Designing an antibody against a Streptomyces lectin domain protein

The target is a bulb-type lectin domain-containing protein from an unclassified Streptomyces, and the sequence used may be just one domain of it. The site spans several strands and their neighboring loops, mixing glycines with aromatic, aliphatic and polar side chains.

Target sequence: MLGVGEYLTSPSGRNTLIMQTDGNLVAYVPGRPVWASGTNIAGTVLWMQNDGNLVLVAPGNRPIWATGTSGSGAYLQMQNDANVVVYRNGVPRWASNTAGR

Starting antibody Fv: VH: DVQLQESGPSLVKPSQTLSLTCSVTGDPSKVPNLSWIRKFPGNRLEYMGYVDLAGKASYNPSLKSRISITRDTSKNQYYLDLNSVTTEDTATYYCANLALKYWGQGTLVTVSA VL: DIVLTQSPATLSVTPGNSVSLSCRASQSISSYLHWYQQKSHESPRLLIKYASTLVSGIPSRFSGSGSGTDFTLSINSVETEDFGMYFCQQPYTSVFTFGGGTKLEIK

The two are predicted to dock like this:
């Protein structure tokens, strides 16, 4: 779970995926956003669920956004190339499509 | 490892602007967004607001007309300006990351004639 | 704004005994409550996040419980290093708020 104000960094430390207080999940390169979930309910947190779905959950256990991915063992990565990717068995299952930004 | 350190004047006169700097050293990637918090005499804590990686700020509505939070990404420095201070703004001021896990040591600012 | 009310204001304890600190929210905040310790002349230290999750590096004698409006921080077998102020904080709304604190002092 990525809680309010918590974040992932890319391995180099360059890029950041952060769960903001306004309920938006945002990927940044230095100085600018490159992707956002567009969600806006305060208290929203991010779950990489055991079923392989990546879900933003508002207070009251209310899903408000999801990748729709499936399969156990899925994981989320914030990448050095600025792409945000859900992988399963090394295969991308969802991406923000922000590579190279 | 990350270190946050507040700096600025310890004494400000009423009606002036209180200006503080937060310097982030070590691993600045641990502080993607920076918050300001203050602790009044009597141990009441107040969240003041934050600035994001793009320089966009969000403020506690109670301070909205008086507060500015900005950043200089080239220096890993963050700034708090609080306008038109009164003795009620006397507090210890902290910077912290948005999740409020990494905190500076705090700096006491006294507002007095 | 969500008001967090901490009780008692001061709690005196002999080292080795256990204590519980209370935080009550003015409305349901689910499990959206954090606990901090602040010793004299130090910055706040995050102990517990989301009511019951112990932060890495915090001693296991600290634990948290509760949901909705009533939350408890428990310290099993208080050590001399545990004396100081304890604050609760909610990340439920976009404007964070804090409780008024509980002072834990030596009896």

Numbering runs sequentially along each chain. Antibody residues are marked VH or VL, and unmarked residues belong to the target. All structures and binding outcomes here come from computation rather than experiment. Each variant is built on the running best and compared with it.

What does VH Y102F + VL S94N do to the starting design? VH Tyr102, in CDR-H3, has no lasting hold on the target, while VL Ser94, in CDR-L3, grazes Thr21 and Ala42.

Result: Predicted affinity decreases. The complex cannot be modelled reliably, and the sparse original contacts do not explain why.

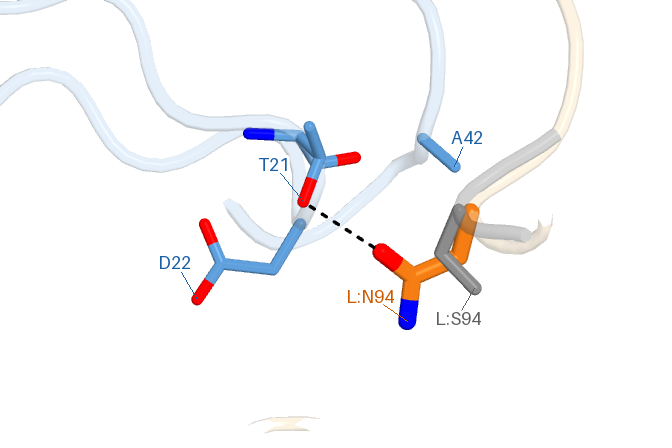
VL S94N beside target Thr21, Asp22 and Ala42, with the old side chain gray, the new one orange and target residues blue. In every panel, a dashed line is a polar contact in that particular model; the description keeps to bonds found in a majority of the models.

How does adding a hydroxyl with VH A99S play out? VH Ala99, in CDR-H3, rests against Gly5.

Result: Predicted affinity is essentially unchanged, so alanine stays. Serine keeps the Gly5 contact, and its hydroxyl finds no hydrogen-bond partner on the target.

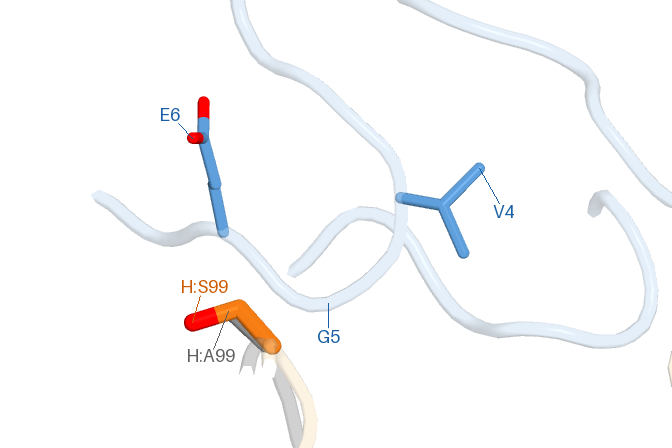
VH A99S with target Val4, Gly5 and Glu6.

What about a larger ring, VL Y50W? VL Tyr50, in CDR-L2, lies against Met1, Gly3 and Val45 and hydrogen-bonds to the backbone of Val4.

Result: This variant is predicted to bind far more weakly, and no dependable binding geometry emerges. Tryptophan is bulkier and lacks the hydroxyl, so it probably cannot reproduce tyrosine's fit.

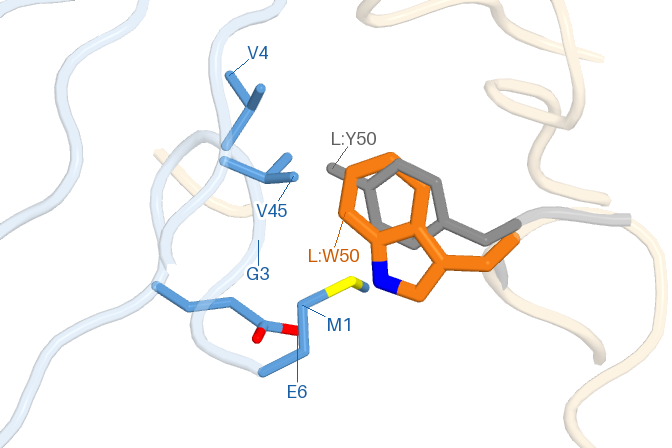
VL Y50W among target Met1, Gly3, Val4, Glu6 and Val45.

How does a flexible side chain, VL Y50M, fare in place of that same tyrosine?

Result: Predicted affinity is much lower, again with the antibody's placement uncertain. Methionine is hydrophobic but offers neither a flat ring nor a hydroxyl, suggesting that greasiness alone is insufficient here.

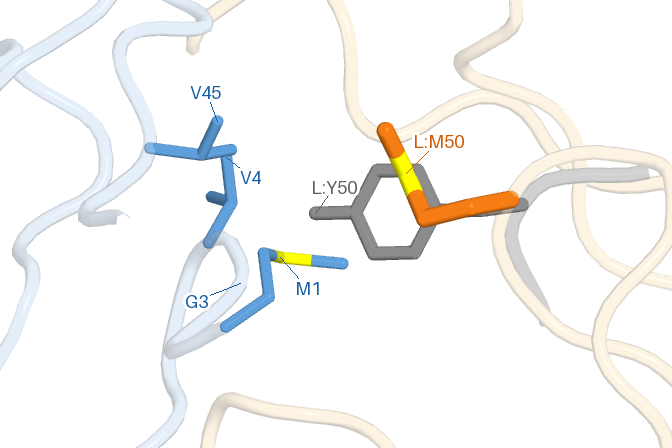
VL Y50M with target Met1, Gly3, Val4 and Val45.

What happens when VH D52N + VL S30E removes one negative charge and adds another? VH Asp52, in CDR-H2, hydrogen-bonds to Tyr28. VL Ser30, in CDR-L1, makes no consistent contact.

Result: The pair is expected to enhance affinity and becomes the running best. VH Asn52 keeps the Tyr28 bond, while VL Glu30 reaches Pro59 and hydrogen-bonds to the Gly60 backbone. VL Tyr32 loses contact with Val45. Glutamate's longer reach may help, but neither replacement is tested alone.

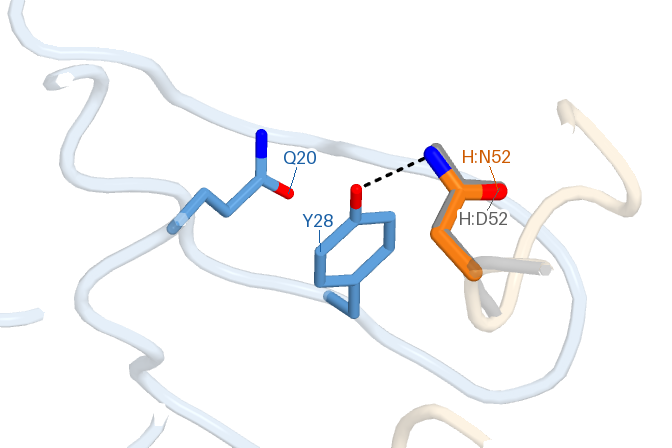
VH D52N near target Gln20 and Tyr28.

Does a charge in CDR-H1, VH V31E, make a difference? VH Val31 only brushes Tyr7.

Result: Predicted affinity holds about level, and valine is retained. Glutamate does not engage the target, and VH Pro32 loses its Ile18 contact. Position 31 appears peripheral.

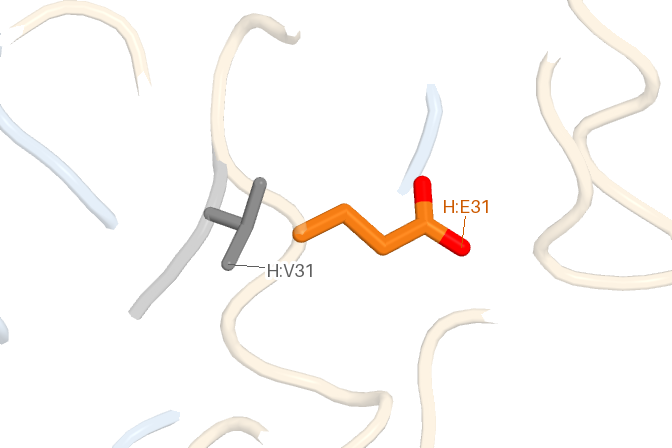
VH V31E, with the old antibody overlaid on the new pose and no target residue near enough to draw.

And a positive charge in that loop, VH S29K? VH Ser29 sits at the fringe of Tyr7, Thr9 and Gly13.

Result: There is no clear shift in predicted affinity, so serine stays. Lysine leans on Gly13 but forms no salt bridge that could put its charge to use.

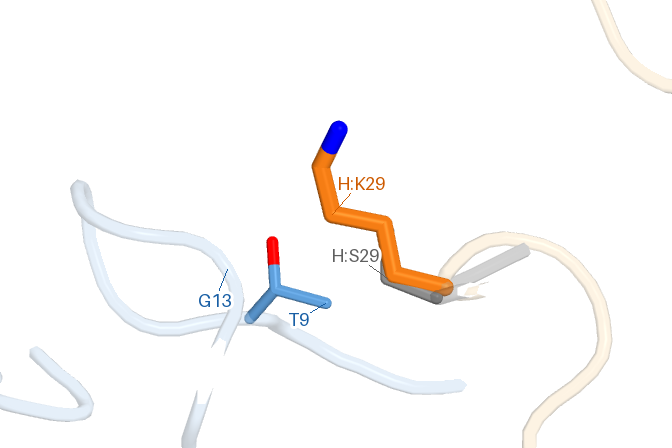
VH S29K beside target Thr9 and Gly13.

What comes of VH L53I + VL Y92L? VH Leu53, in CDR-H2, nestles against Thr16 and Tyr28, and VL Tyr92, in CDR-L3, against Pro59.

Result: The variant is predicted to bind more tightly and takes over as the running best. Both new side chains keep those partners, and the backbone of VL Leu92 now hydrogen-bonds to that of Gly43. The loops may sit more snugly, though the credit cannot be divided between the replacements.

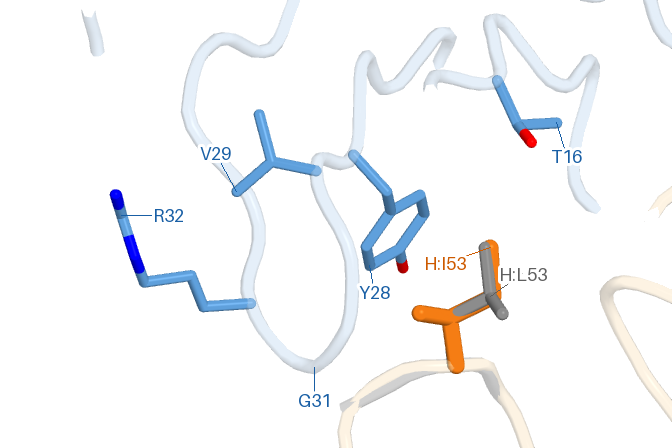
VH L53I with target Thr16, Tyr28, Val29, Gly31 and Arg32.

What does an imidazole ring do in VH N33H? At this stage VH Asn33, in CDR-H1, makes only glancing contact with Ile18.

Result: Predicted affinity increases, and the replacement joins the running best. Histidine fits against Ile18, Gln20 and Tyr28 and hydrogen-bonds to Gln20. A polar ring likely suits this mixed patch because it can both cover hydrophobic surface and pair with an amide.

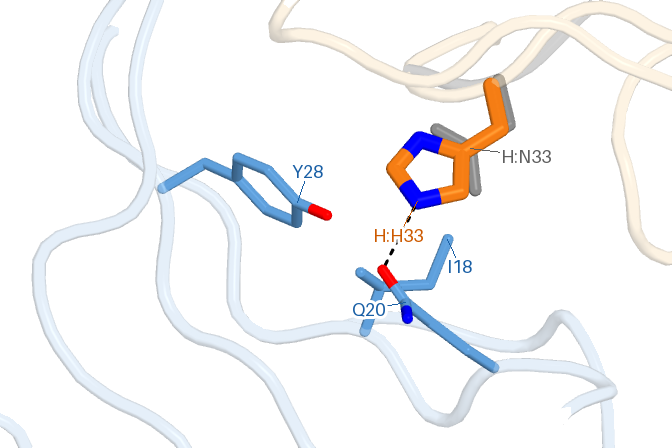
VH N33H among target Ile18, Gln20 and Tyr28.

How does CDR-H2 respond to VH N52L + VH A54H? VH Asn52 now just skims Tyr28, and VH Ala54 lies loosely near Tyr28, Gly31, Arg32 and Pro33.

Result: These replacements are expected to reduce affinity and are dropped. VH Leu52 meets Gln20, VH His54 meets Tyr28 and Pro33, and VH Lys30 settles against Tyr7. However, VH Ser29, Pro32 and Ile53 lose Gly13, Tyr7 and Thr16, respectively. The added bulk may displace the neighboring residues.

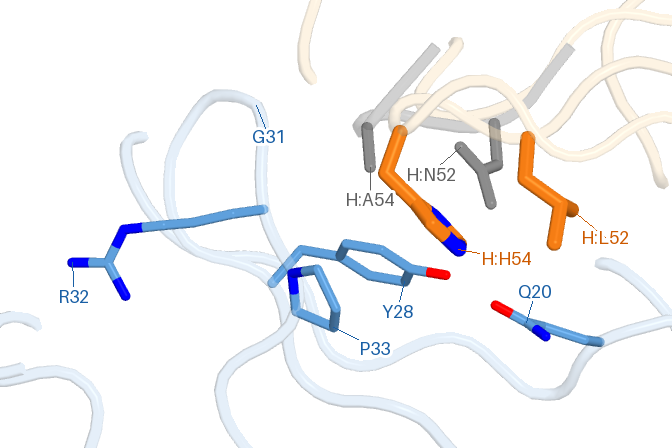
VH N52L + VH A54H with target Gln20, Tyr28, Gly31, Arg32 and Pro33.

What is the effect of two new charges, VH S29D + VL Y50K? VH Ser29 contacts Gly13, while VL Tyr50 covers Met1 and Gly3 and bonds to the Val4 backbone.

Result: Predicted affinity falls sharply. VH Asp29 keeps Gly13, but VL Lys50 merely brushes Met1 and Trp47, and the Val4 bond is gone. Given the earlier single replacements at VL position 50, losing tyrosine is the likelier cause.

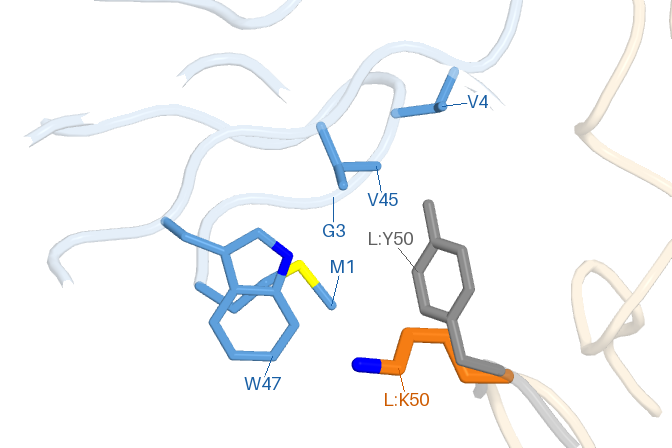
VL Y50K near target Met1, Gly3, Val4, Val45 and Trp47.

How does redistributing bulk in CDR-H3 with VH L98V + VH A99H turn out? VH Leu98 touches Gly5 and Thr21, and VH Ala99 now touches Gly5 and Glu6.

Result: Binding is predicted to be weaker, so neither is kept. VH His99 adds contact with Tyr7 and a hydrogen bond to the Gly5 backbone, and VH Asn97 bonds to Tyr7. But VH Val98 no longer reaches Thr21, while VH Pro32, His33 and Ile53 lose packing with Ile18, Gln20 and Thr16, respectively. The local gains seem to cost the wider fit.

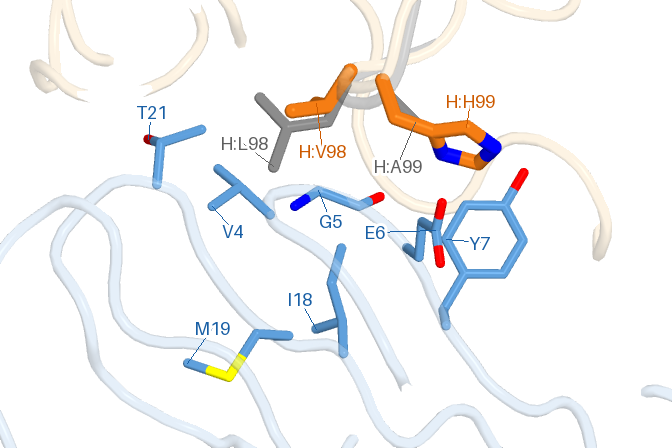
VH L98V + VH A99H with target Gly5, Glu6, Tyr7, Ile18 and Thr21.

What if VL E30W trades a charge for a broad ring? VL Glu30 lies along Pro59 and bonds to the Gly60 backbone.

Result: Predicted affinity is about the same, and glutamate remains. Tryptophan covers Pro59 and Gly60, VL Tyr32 picks up Pro59, and VH Ser29 leaves Gly13. Extra packing may compensate for the lost hydrogen bond.

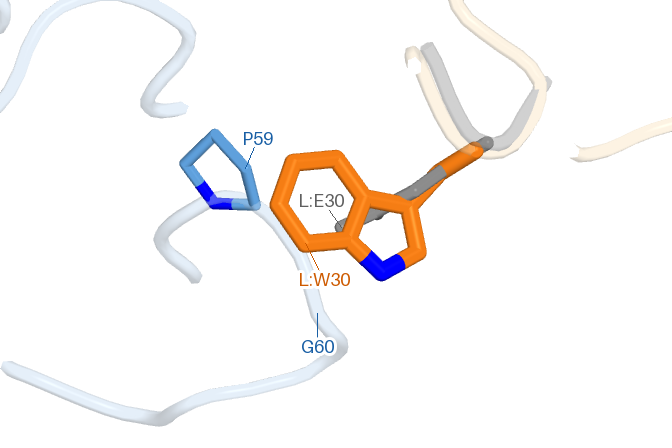
VL E30W beside target Pro59 and Gly60.

What does tryptophan do in CDR-H1, as VH P32W? VH Pro32 is tucked against Tyr7, Thr16 and Ile18.

Result: The replacement is expected to reduce affinity greatly and is discarded. Tryptophan keeps Tyr7 and Thr16 and bonds to the Gly13 backbone, and the loop forms new backbone hydrogen bonds to Tyr7. Yet position 32 loses Ile18, VH His33 trades Gln20 for Tyr7, and VH Ile53 loses Thr16. Compact, rigid proline probably holds the loop in a shape its neighbors need.

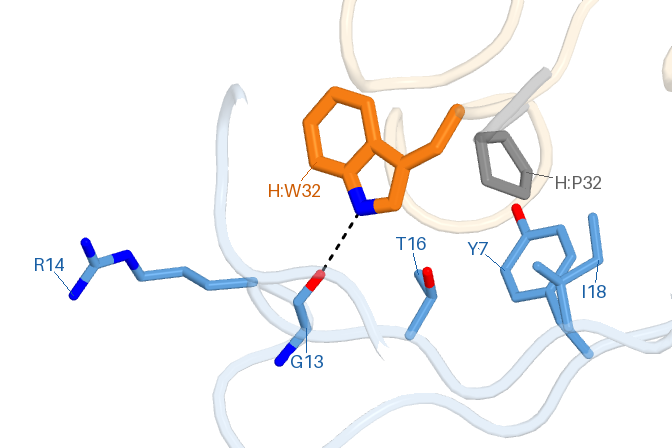
VH P32W with target Tyr7, Gly13, Arg14, Thr16 and Ile18.

Where does VH L98I + VL T93L lead? VH Leu98 rests on Gly5 and Thr21, and VL Thr93, in CDR-L3, lightly touches Ala42.

Result: Predicted affinity is lower, and the running best stands. VH Ile98 keeps both partners, while VL Leu93 has no persistent contact. VL Tyr32 gains Pro59, but VH His33 loses packing against Gln20. That loss may matter, though either replacement could be responsible.

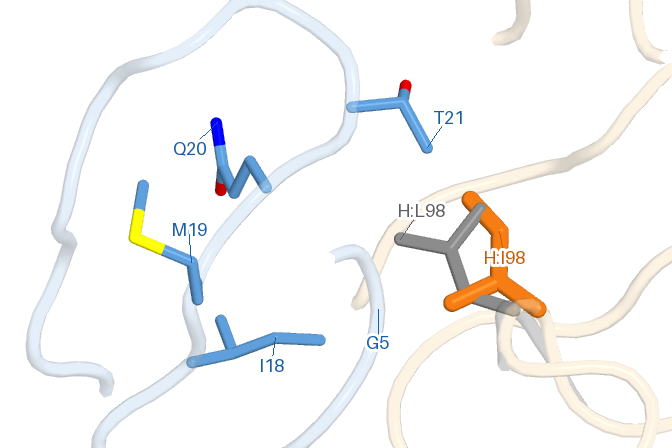
VH L98I among target Gly5, Ile18, Met19, Gln20 and Thr21.

What follows from an aromatic ring at VL L92F? VL Leu92 contacts Pro59 and shares a backbone hydrogen bond with Gly43.

Result: Predicted affinity hardly moves, so leucine is kept. Phenylalanine retains Pro59 without the Gly43 bond, suggesting that this bond is not essential.

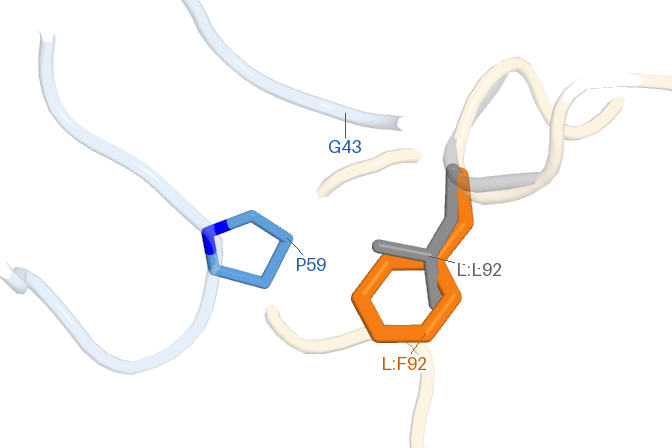
VL L92F with target Gly43 and Pro59.

The best design overall carries VH N33H + VH D52N + VH L53I + VL S30E + VL Y92L. It is predicted to bind far more tightly than the starting antibody, with a confidently modelled interface.

Final sequence: VH: DVQLQESGPSLVKPSQTLSLTCSVTGDPSKVPHLSWIRKFPGNRLEYMGYVNIAGKASYNPSLKSRISITRDTSKNQYYLDLNSVTTEDTATYYCANLALKYWGQGTLVTVSA VL: DIVLTQSPATLSVTPGNSVSLSCRASQSIESYLHWYQQKSHESPRLLIKYASTLVSGIPSRFSGSGSGTDFTLSINSVETEDFGMYFCQQPLTSVFTFGGGTKLEIK

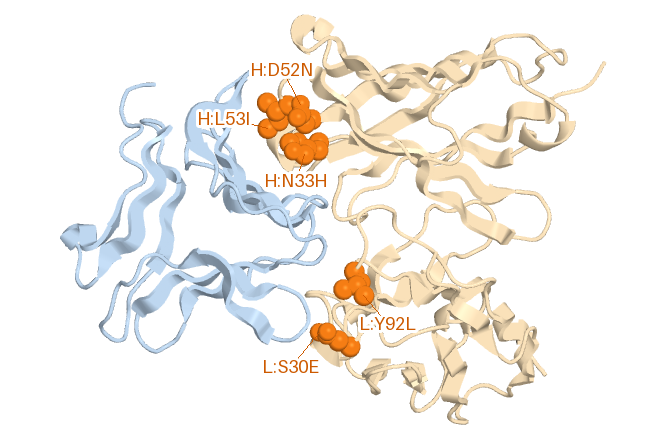
The final complex, with the target pale blue, the antibody pale orange and side chains that differ from the start as orange spheres.

Against this target, the predictions favor tyrosine at VL position 50, with its ring against Met1 and Gly3 and a hydrogen bond to the Val4 backbone. On the strand surface, they favor compact proline at VH 32, histidine's polar ring at VH 33 facing Gln20, and a branched hydrophobic residue at VH 53 against Thr16 and Tyr28. Near Gly5, they favor leucine at VH 98 and a small residue at VH 99, although the evidence against other choices comes from paired replacements.

The Pro59 edge looks more forgiving, accepting glutamate or tryptophan at VL 30 and leucine or phenylalanine at VL 92. Also present, but never varied, are the VL Lys49 salt bridge to Glu6, VL Tyr32 at Gly43, VL Phe96 against Val4 and Thr21, and the VH Lys30 backbone bond to Tyr7.

Charges added singly at VH 29 or 31 bring no predicted benefit. Above all, the predictions argue against replacing VL Tyr50, and against bulk that wins new contacts while pulling VH 32, 33 and 53 away from their partners.